# Tuning a helical minibinder against a YlbF family regulator

The starting design is a 93-residue minibinder with four helices, and its target is a YlbF family regulator from unclassified Bacillota.

Target sequence: MDDLQNQTVEFVEQIKKSDVYINFLQSKKNLALKPNLSAQFDEFRKSCFEIQLGHNYGYYNCYEQLVNLKNANDELLSHSLVKEFMEDEIKMTKLIWEIFNHLVEEIEFDVDFLE

Starting binder: SYREMLSNLFLAMVKVSKLYLKAEGNEEIKEAAKKAARSAKKLVFELLEAMKDDAEDEEVKEIAKTALLYYALANLVLAELDGDPMEYYRPDP

The predicted pose of the binder on its target:
């Protein structure tokens, strides 16, 4: 139990040594050095989340609203610092997903009742 | 309780994973995986809405971070299987 906890800490430290993590931290830091740009990106992400939340409750033009929001923010989303952060964040998310999938394959949780 | 809702969300994400791993080359399983991912996103929204009046509680903040991670993972699944860019963008935690 303590040994498993120590192995988990060591595993996370190996993730932190990976190029995926190092690049993610670097692009996050680079974007943060431009606080106005970073704030615009945060507002864009919040707006996307809020539109999707409305869709979950039956708001009928969610897709059109998201397309309009993306188009209205084309300059922001084309900025190299934003693009690099988005790409690196996606790669980091993929790494987490791969680890999660491996655990699911090995642990054999029973979810058949959800069918 | 919030913990029970988070546990149900975890099992929903396990279902997404099992379908996703089998989806390559099978359109029926691919559609099932996307549907499961959308259902998991619905559970995230329901949990966050249920917790909104307790937002200052440290345990609630921890649960919300985990729920938002699951939201990001569900968005990734939808983007990879269907290339739907409107599903990828997520809030900053």

The binder's first helix lies along the target from W97 to the tail ending at E115. Its second helix covers target F49, Q52, L53 and N56. The third reaches both target F49 and the stretch from T93 to W97, while the fourth meets target K70, M86 and I90.

All structures and binding changes described here are computed, and none has been confirmed by measurement. Each trial mutates the binder and is compared with the template, the best design up to that point.

## Trial 1: L68F/P91Q

Binder L68, in helix 3, rests against target F49, while P91, in the terminal loop, has no lasting contact. The variant shows no real change in predicted affinity. F68 keeps the same partner, and Q91 only grazes target Q52 and L66. Although binder Y89 and R90 each pick up a contact, the larger side chains appear to add little, and the template stays.

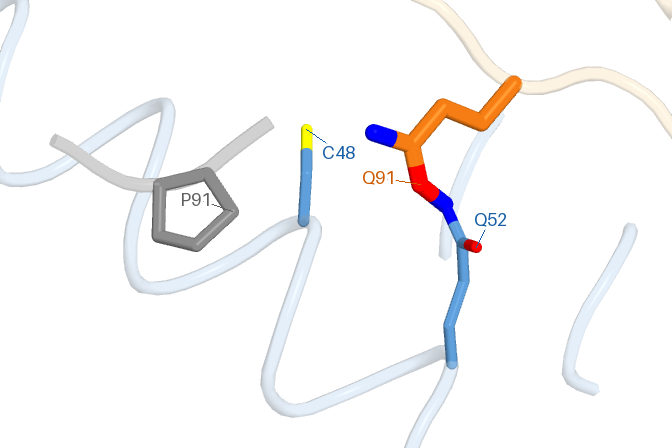
P91Q near target C48 and Q52, with the old binder overlaid on the new pose; in all close-ups the old side chain is gray, the new one orange and target residues blue. Here and below, any dashes link polar atoms that lie close in one sampled model; some don't hold up in repeat predictions, and the text doesn't count them.

## Trial 2: A12W/Y70F

Binder A12, in helix 1, just brushes target L114, and Y70, in helix 3, is similarly marginal against target F100. The prediction is a gain in affinity, and this variant becomes the template.

W12 lies against target L114 and E115, and binder K15 now reaches target V111. F70 still only skims target F100. The indole may cover the target's tail better, or removing the tyrosine hydroxyl may suit a nonpolar setting. Since the mutations arrive together, neither can claim the gain.

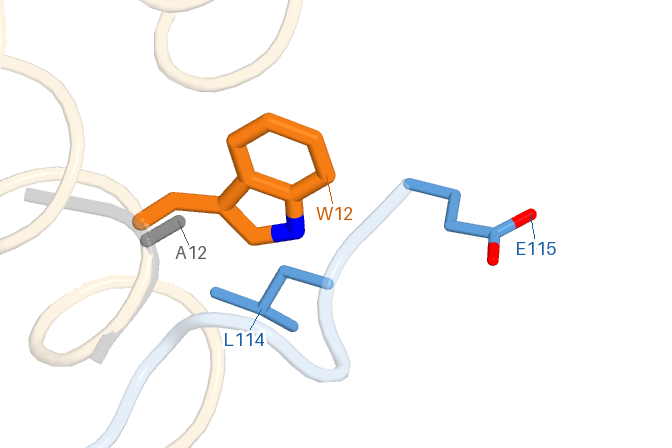
A12W beside target L114 and E115.

## Trial 3: F70L/E80R

Binder F70 lightly touches target F100, and E80, also in helix 3, forms a salt bridge with target K94. Applied to the template, the pair is predicted to disfavor binding strongly.

L70 has no persistent target contact, R80 puts a positive charge beside the lysine, and binder V16 loses target W97. Turning attraction into repulsion is a plausible cause, though losing the aromatic ring may also disturb the packing. Both mutations are dropped.

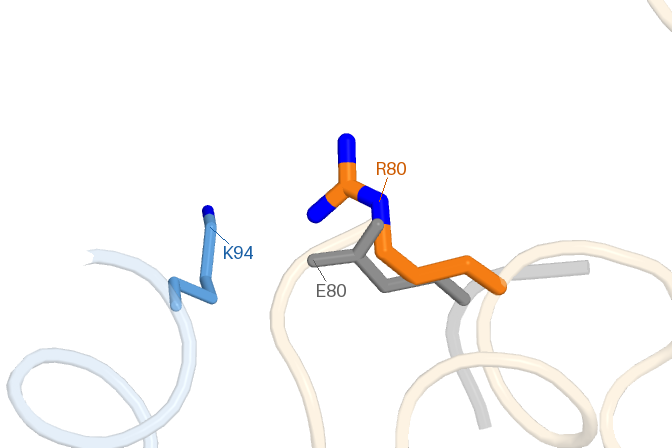
E80R beside target K94.

## Trial 4: R90I

Binder R90, in the terminal loop, lies against target Y63 and L66, close to the like charge of target K70. Modelled affinity increases, and R90I joins A12W and Y70F in the template.

I90 settles against target F44, L66 and K70. It probably helps by removing repulsion and offering a branched hydrocarbon to a largely nonpolar patch. Its neighbors rearrange too: binder Y88 gains target E89 and T93, while Y89 gains target F41 but gives up C48 and a backbone hydrogen bond to Q52. Binder P91 loses target L66.

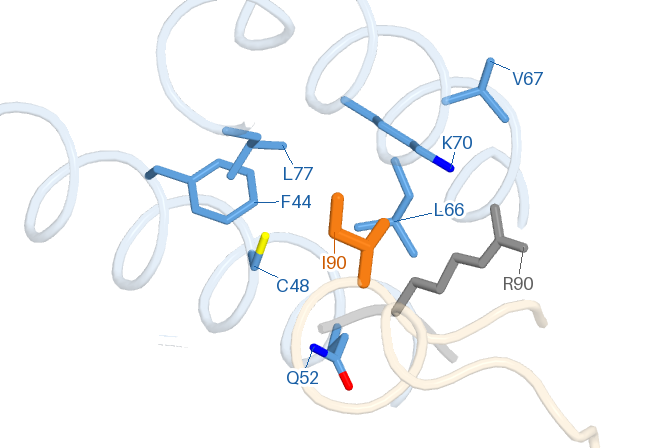
R90I among target residues including F44, L66 and K70.

## Trial 5: Y71V/L73Q

In helix 3, binder Y71 lies on target F49 and hydrogen-bonds to Q52, while L73 sits against target I96 and W97. These mutations are expected to lower affinity and are not kept.

V71 makes no stable contact, and Q73 retains only target W97. Valine seems too short to reach F49, and a polar amide is a poor match for two hydrophobic partners. Either could account for the loss.

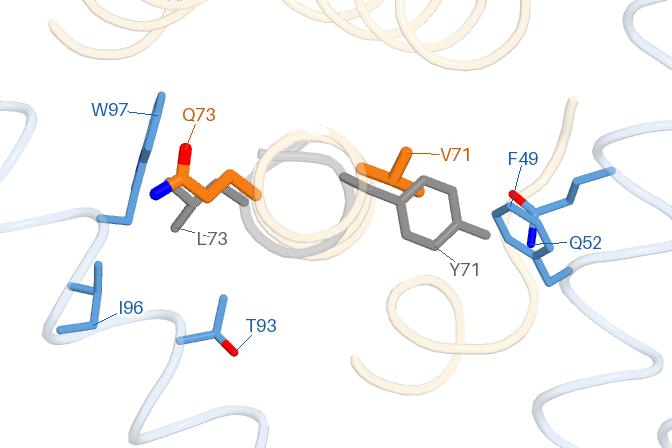
L73Q and Y71V with target F49, Q52, T93, I96 and W97.

## Trial 6: E49K

Binder E49, in helix 2, leans on target Y57. The charge reversal leaves computed affinity about the same, and the template stands. K49 touches the same tyrosine, which suggests that this contact relies on the methylene groups both side chains share more than on their charge.

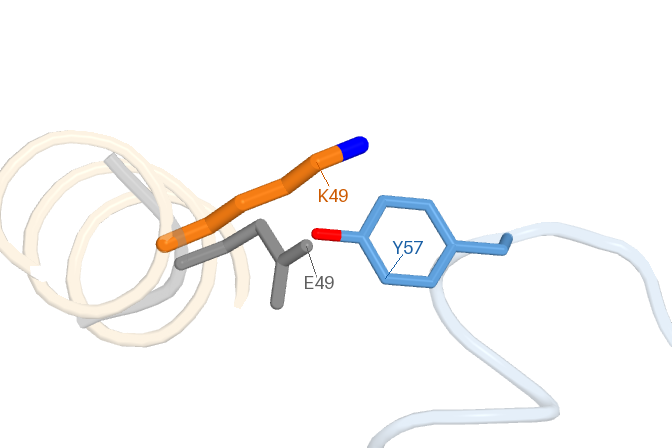
E49K beside target Y57.

## Trial 7: A72V

Binder A72, in helix 3, only grazes target T93. The model indicates probably no real difference in binding, so alanine stays. V72 makes fuller contact with the threonine, but neighboring binder L73 loses target I96. The added bulk may simply exchange one contact for another.

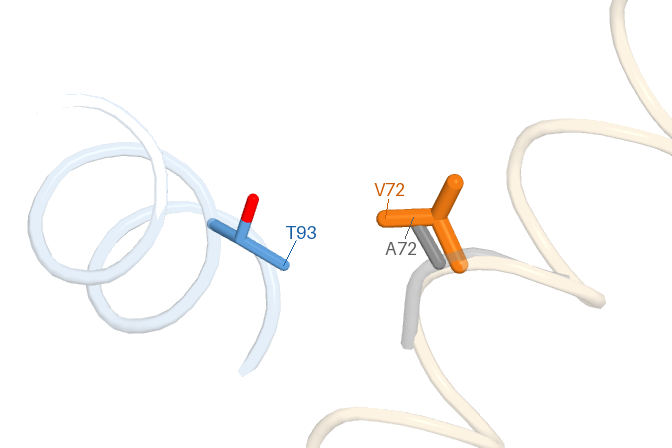
A72V beside target T93.

## Trial 8: Y88H

Binder Y88, in helix 4, nestles against target E89, I90 and T93 and hydrogen-bonds to T93. Histidine here is predicted to disfavor binding and is not carried forward.

H88 keeps target I90 and T93 but loses E89 and the hydrogen bond. Binder M86 also separates from target M86. The smaller ring probably cannot reproduce the tyrosine's combination of broad surface and distant hydroxyl.

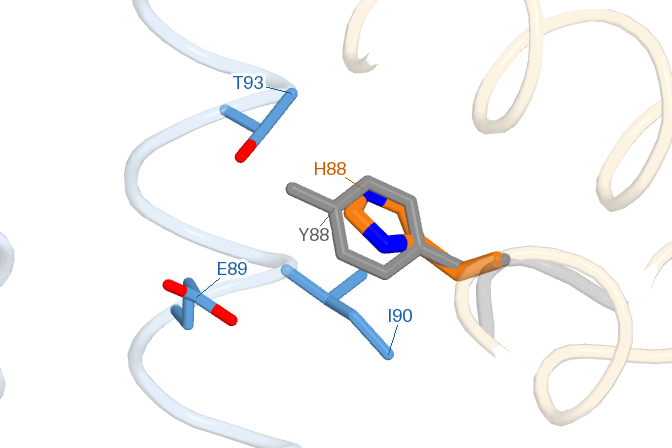
Y88H with target E89, I90 and T93.

## Trial 9: Y71L

Binder Y71 has two partners, target F49 against its side chain and Q52 through a hydrogen bond. With leucine, predicted affinity roughly matches that of the template, which is retained.

L71 preserves the F49 contact without the hydrogen bond, so that bond appears dispensable. Reaching F49, which valine fails to do in trial 5, may matter more, although that variant also carries L73Q.

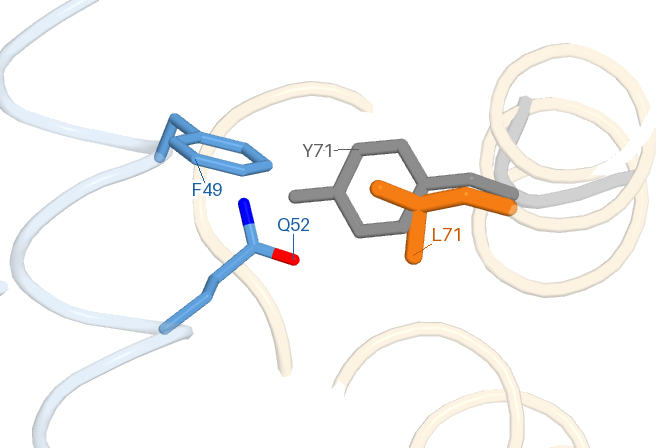
Y71L beside target F49 and Q52.

## Trial 10: Y88S/P93L

Binder Y88 spans target E89, I90 and T93, and the terminal P93 rests on target Y63. The pair is expected to weaken binding, and the template is unchanged.

S88 loses regular contact with the target, whereas L93 still meets Y63. Given the histidine result, position 88 is the likelier source of the loss: a hydroxyl on so short a side chain cannot stand in for tyrosine's. An effect of P93L is not excluded.

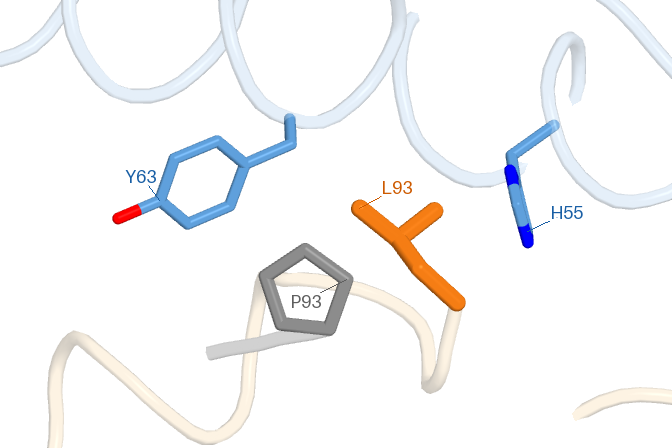
P93L near target H55 and Y63, with the old binder overlaid on the new pose.

## Trial 11: M13L/F45K

Binder M13, in helix 1, contacts target W97 and F100. Binder F45, in helix 2, covers target F49, Q52, L53 and N56. The variant shows a loss in computed affinity and is set aside.

L13 keeps both aromatic partners. K45 retains three of its neighbors and hydrogen-bonds to the backbone of target Q52, but loses F49, and the two M86 residues again part. A charged, flexible chain probably replaces the phenyl ring poorly, though M13L may contribute.

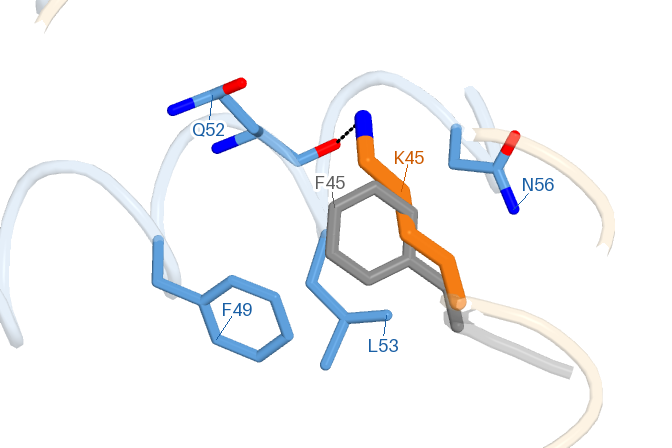
F45K with target F49, Q52, L53 and N56.

## Trial 12: E80R

Binder E80, the salt-bridge partner of target K94, is now mutated alone. The prediction is a drop in affinity, so glutamate stays.

R80 still lies against the lysine, but with like charges close together, which supports an electrostatic explanation. The drop is smaller than in trial 3, hinting that F70L adds a cost there, although the templates differ at position 90.

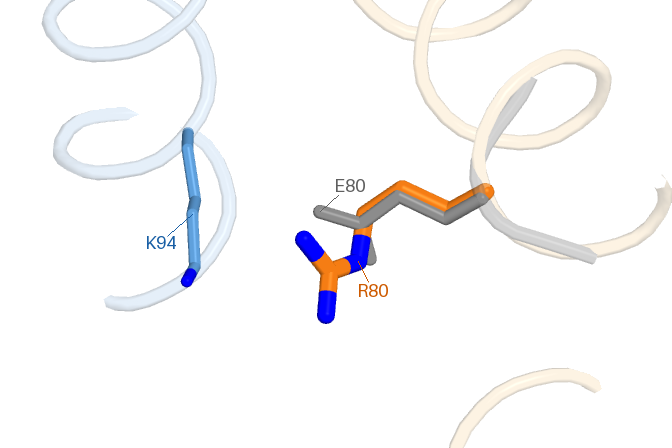
E80R next to target K94.

## Trial 13: L69I

Binder L69, in helix 3, touches target I96. Its isomer is predicted to be binding-neutral and is not adopted. I69 loses steady contact with the target, while binder P93 gains target H55. Either the I96 contact is worth little from this position or the distant change offsets it.

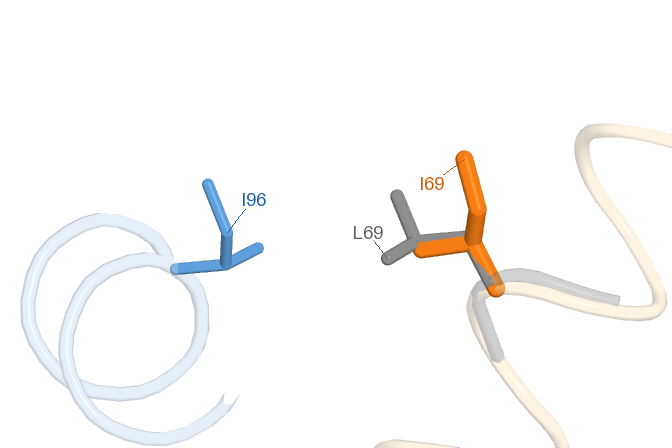
L69I beside target I96.

## Trial 14: V14I/F45Q

Binder V14, in helix 1, fits among target V104, F109 and V111, and F45 covers the patch around target F49. Modelled affinity decreases, and neither mutation is kept.

I14 holds the same partners, but binder F10 loses target F100 and binder M13 loses target W97, as though the extra methyl nudges the helix. Q45 loses target N56, and the contact between the M86 residues disappears. Both variants with a polar residue at 45 fare worse, consistent with a preference for phenylalanine, but neither isolates it.

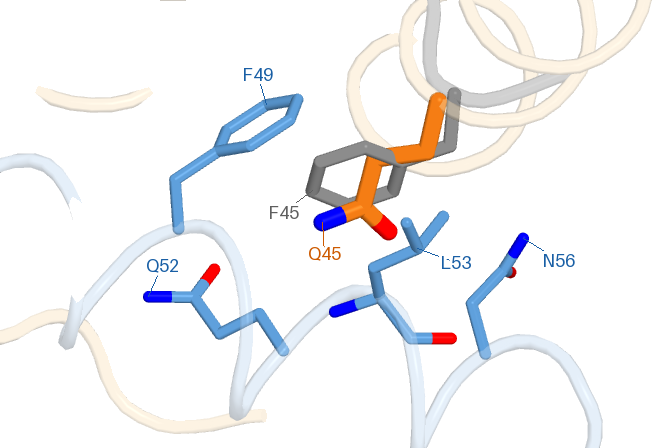
F45Q with target F49, Q52, L53 and N56.

## Trial 15: Y20S/L76E

Binder Y20, in helix 1, lies on target W97, and L76, in helix 3, contacts target T93, K94 and W97. The mutations are expected to lower affinity sharply and are discarded.

S20 hardly reaches the tryptophan, and E76 keeps only target K94. Binder E80 loses its salt bridge, and binder Y88 loses target E89 and its hydrogen bond to T93. Stripping nonpolar cover from W97 and disturbing these neighbors probably explains the large effect, which cannot be divided between the two mutations.

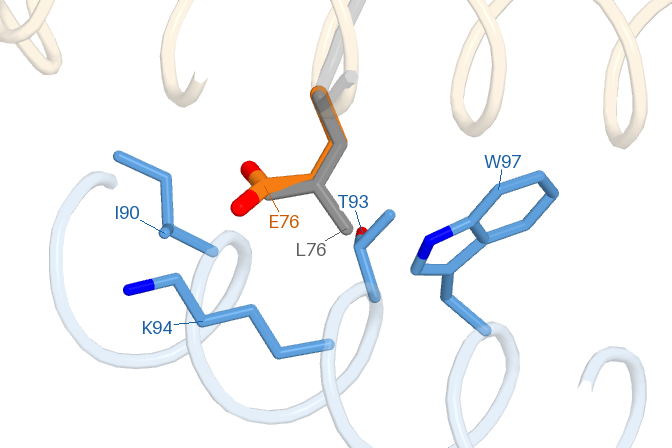
L76E with target I90, T93, K94 and W97.

## Trial 16: W12A/Y71F

Binder W12 lies against target L114 and E115, and Y71 engages target F49 and Q52. The variant shows no real change in predicted affinity, so the template stays.

A12 only brushes target L114. F71 touches both of the tyrosine's partners without a hydrogen bond, and binder N75 now supplies one to target Q52. The hydroxyl at 71 again looks optional. The result also cautions against crediting W12 for trial 2: either it contributes little or Y71F compensates for its removal.

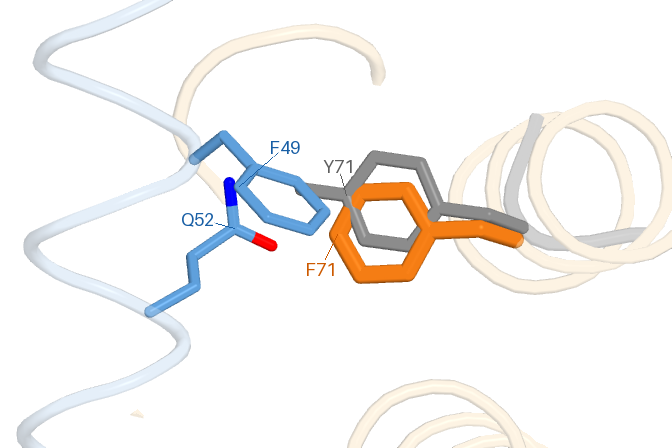
Y71F beside target F49 and Q52.

## Trial 17: K18L/L73G

Binder K18, in helix 1, runs along target V104 and V111 and hydrogen-bonds to the backbone of F109. Binder L73 contacts target I96 and W97. The prediction is a large loss in affinity, and the template is retained.

L18 keeps only target V104, G73 scarcely meets W97, and binder Y20 loses that tryptophan as well. Leucine cannot make the lysine's hydrogen bond, while glycine removes hydrophobic surface and tends to destabilize a helix. Both may contribute.

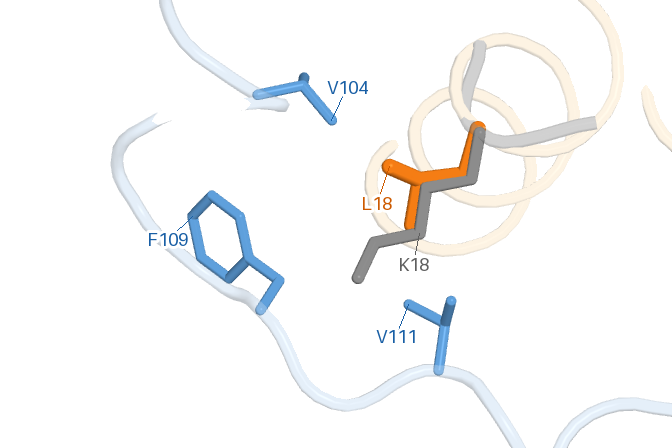
K18L with target V104, F109 and V111.

## The resulting design

The best design overall comes from trial 4 and carries A12W/Y70F/R90I. It is predicted to bind far better than the starting design, with a confidently modelled interface.

Final binder: SYREMLSNLFLWMVKVSKLYLKAEGNEEIKEAAKKAARSAKKLVFELLEAMKDDAEDEEVKEIAKTALLFYALANLVLAELDGDPMEYYIPDP

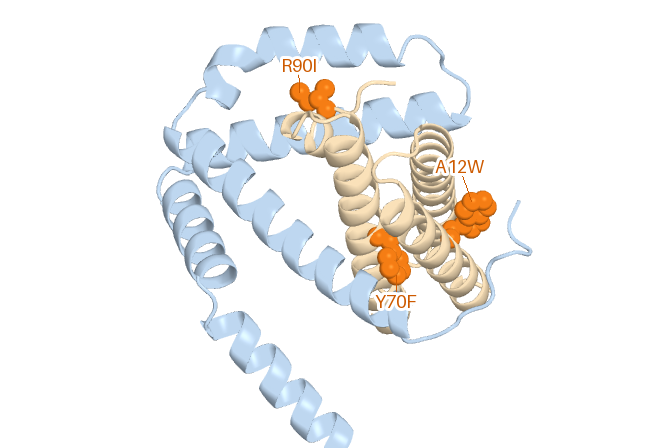
The whole final complex, with the target pale blue, the binder pale orange and side chains that differ from the start shown as orange spheres.

## What this target wants from a binder

The predictions favor broad nonpolar cover of target W97 and its neighbors, supplied by binder M13, V16, Y20, L73, L76 and V77. Along helix 1, binder F10, L11 and V14 continue that cover toward the target's tail, while S17 hydrogen-bonds to target N101, and K15 and K18 to the tail's backbone. Around target F49, the results suggest phenylalanine at binder 45 and leucine or an aromatic residue at 71. Much of this evidence comes from paired mutations, and several of these positions are never varied. W12 and F70 are favored as a pair, with their shares unresolved.

Single mutations give the clearest preferences: an acid at binder 80 facing target K94, tyrosine at 88 reaching target E89, I90 and T93, and a hydrophobic residue such as isoleucine at 90 against target F44 and L66. Binder positions 49, 68, 69, 72 and 91 tolerate the substitutions tried.

The predictions argue against placing positive charge beside target K70 or K94, and against small or polar replacements for the side chains that cover target W97 and F49.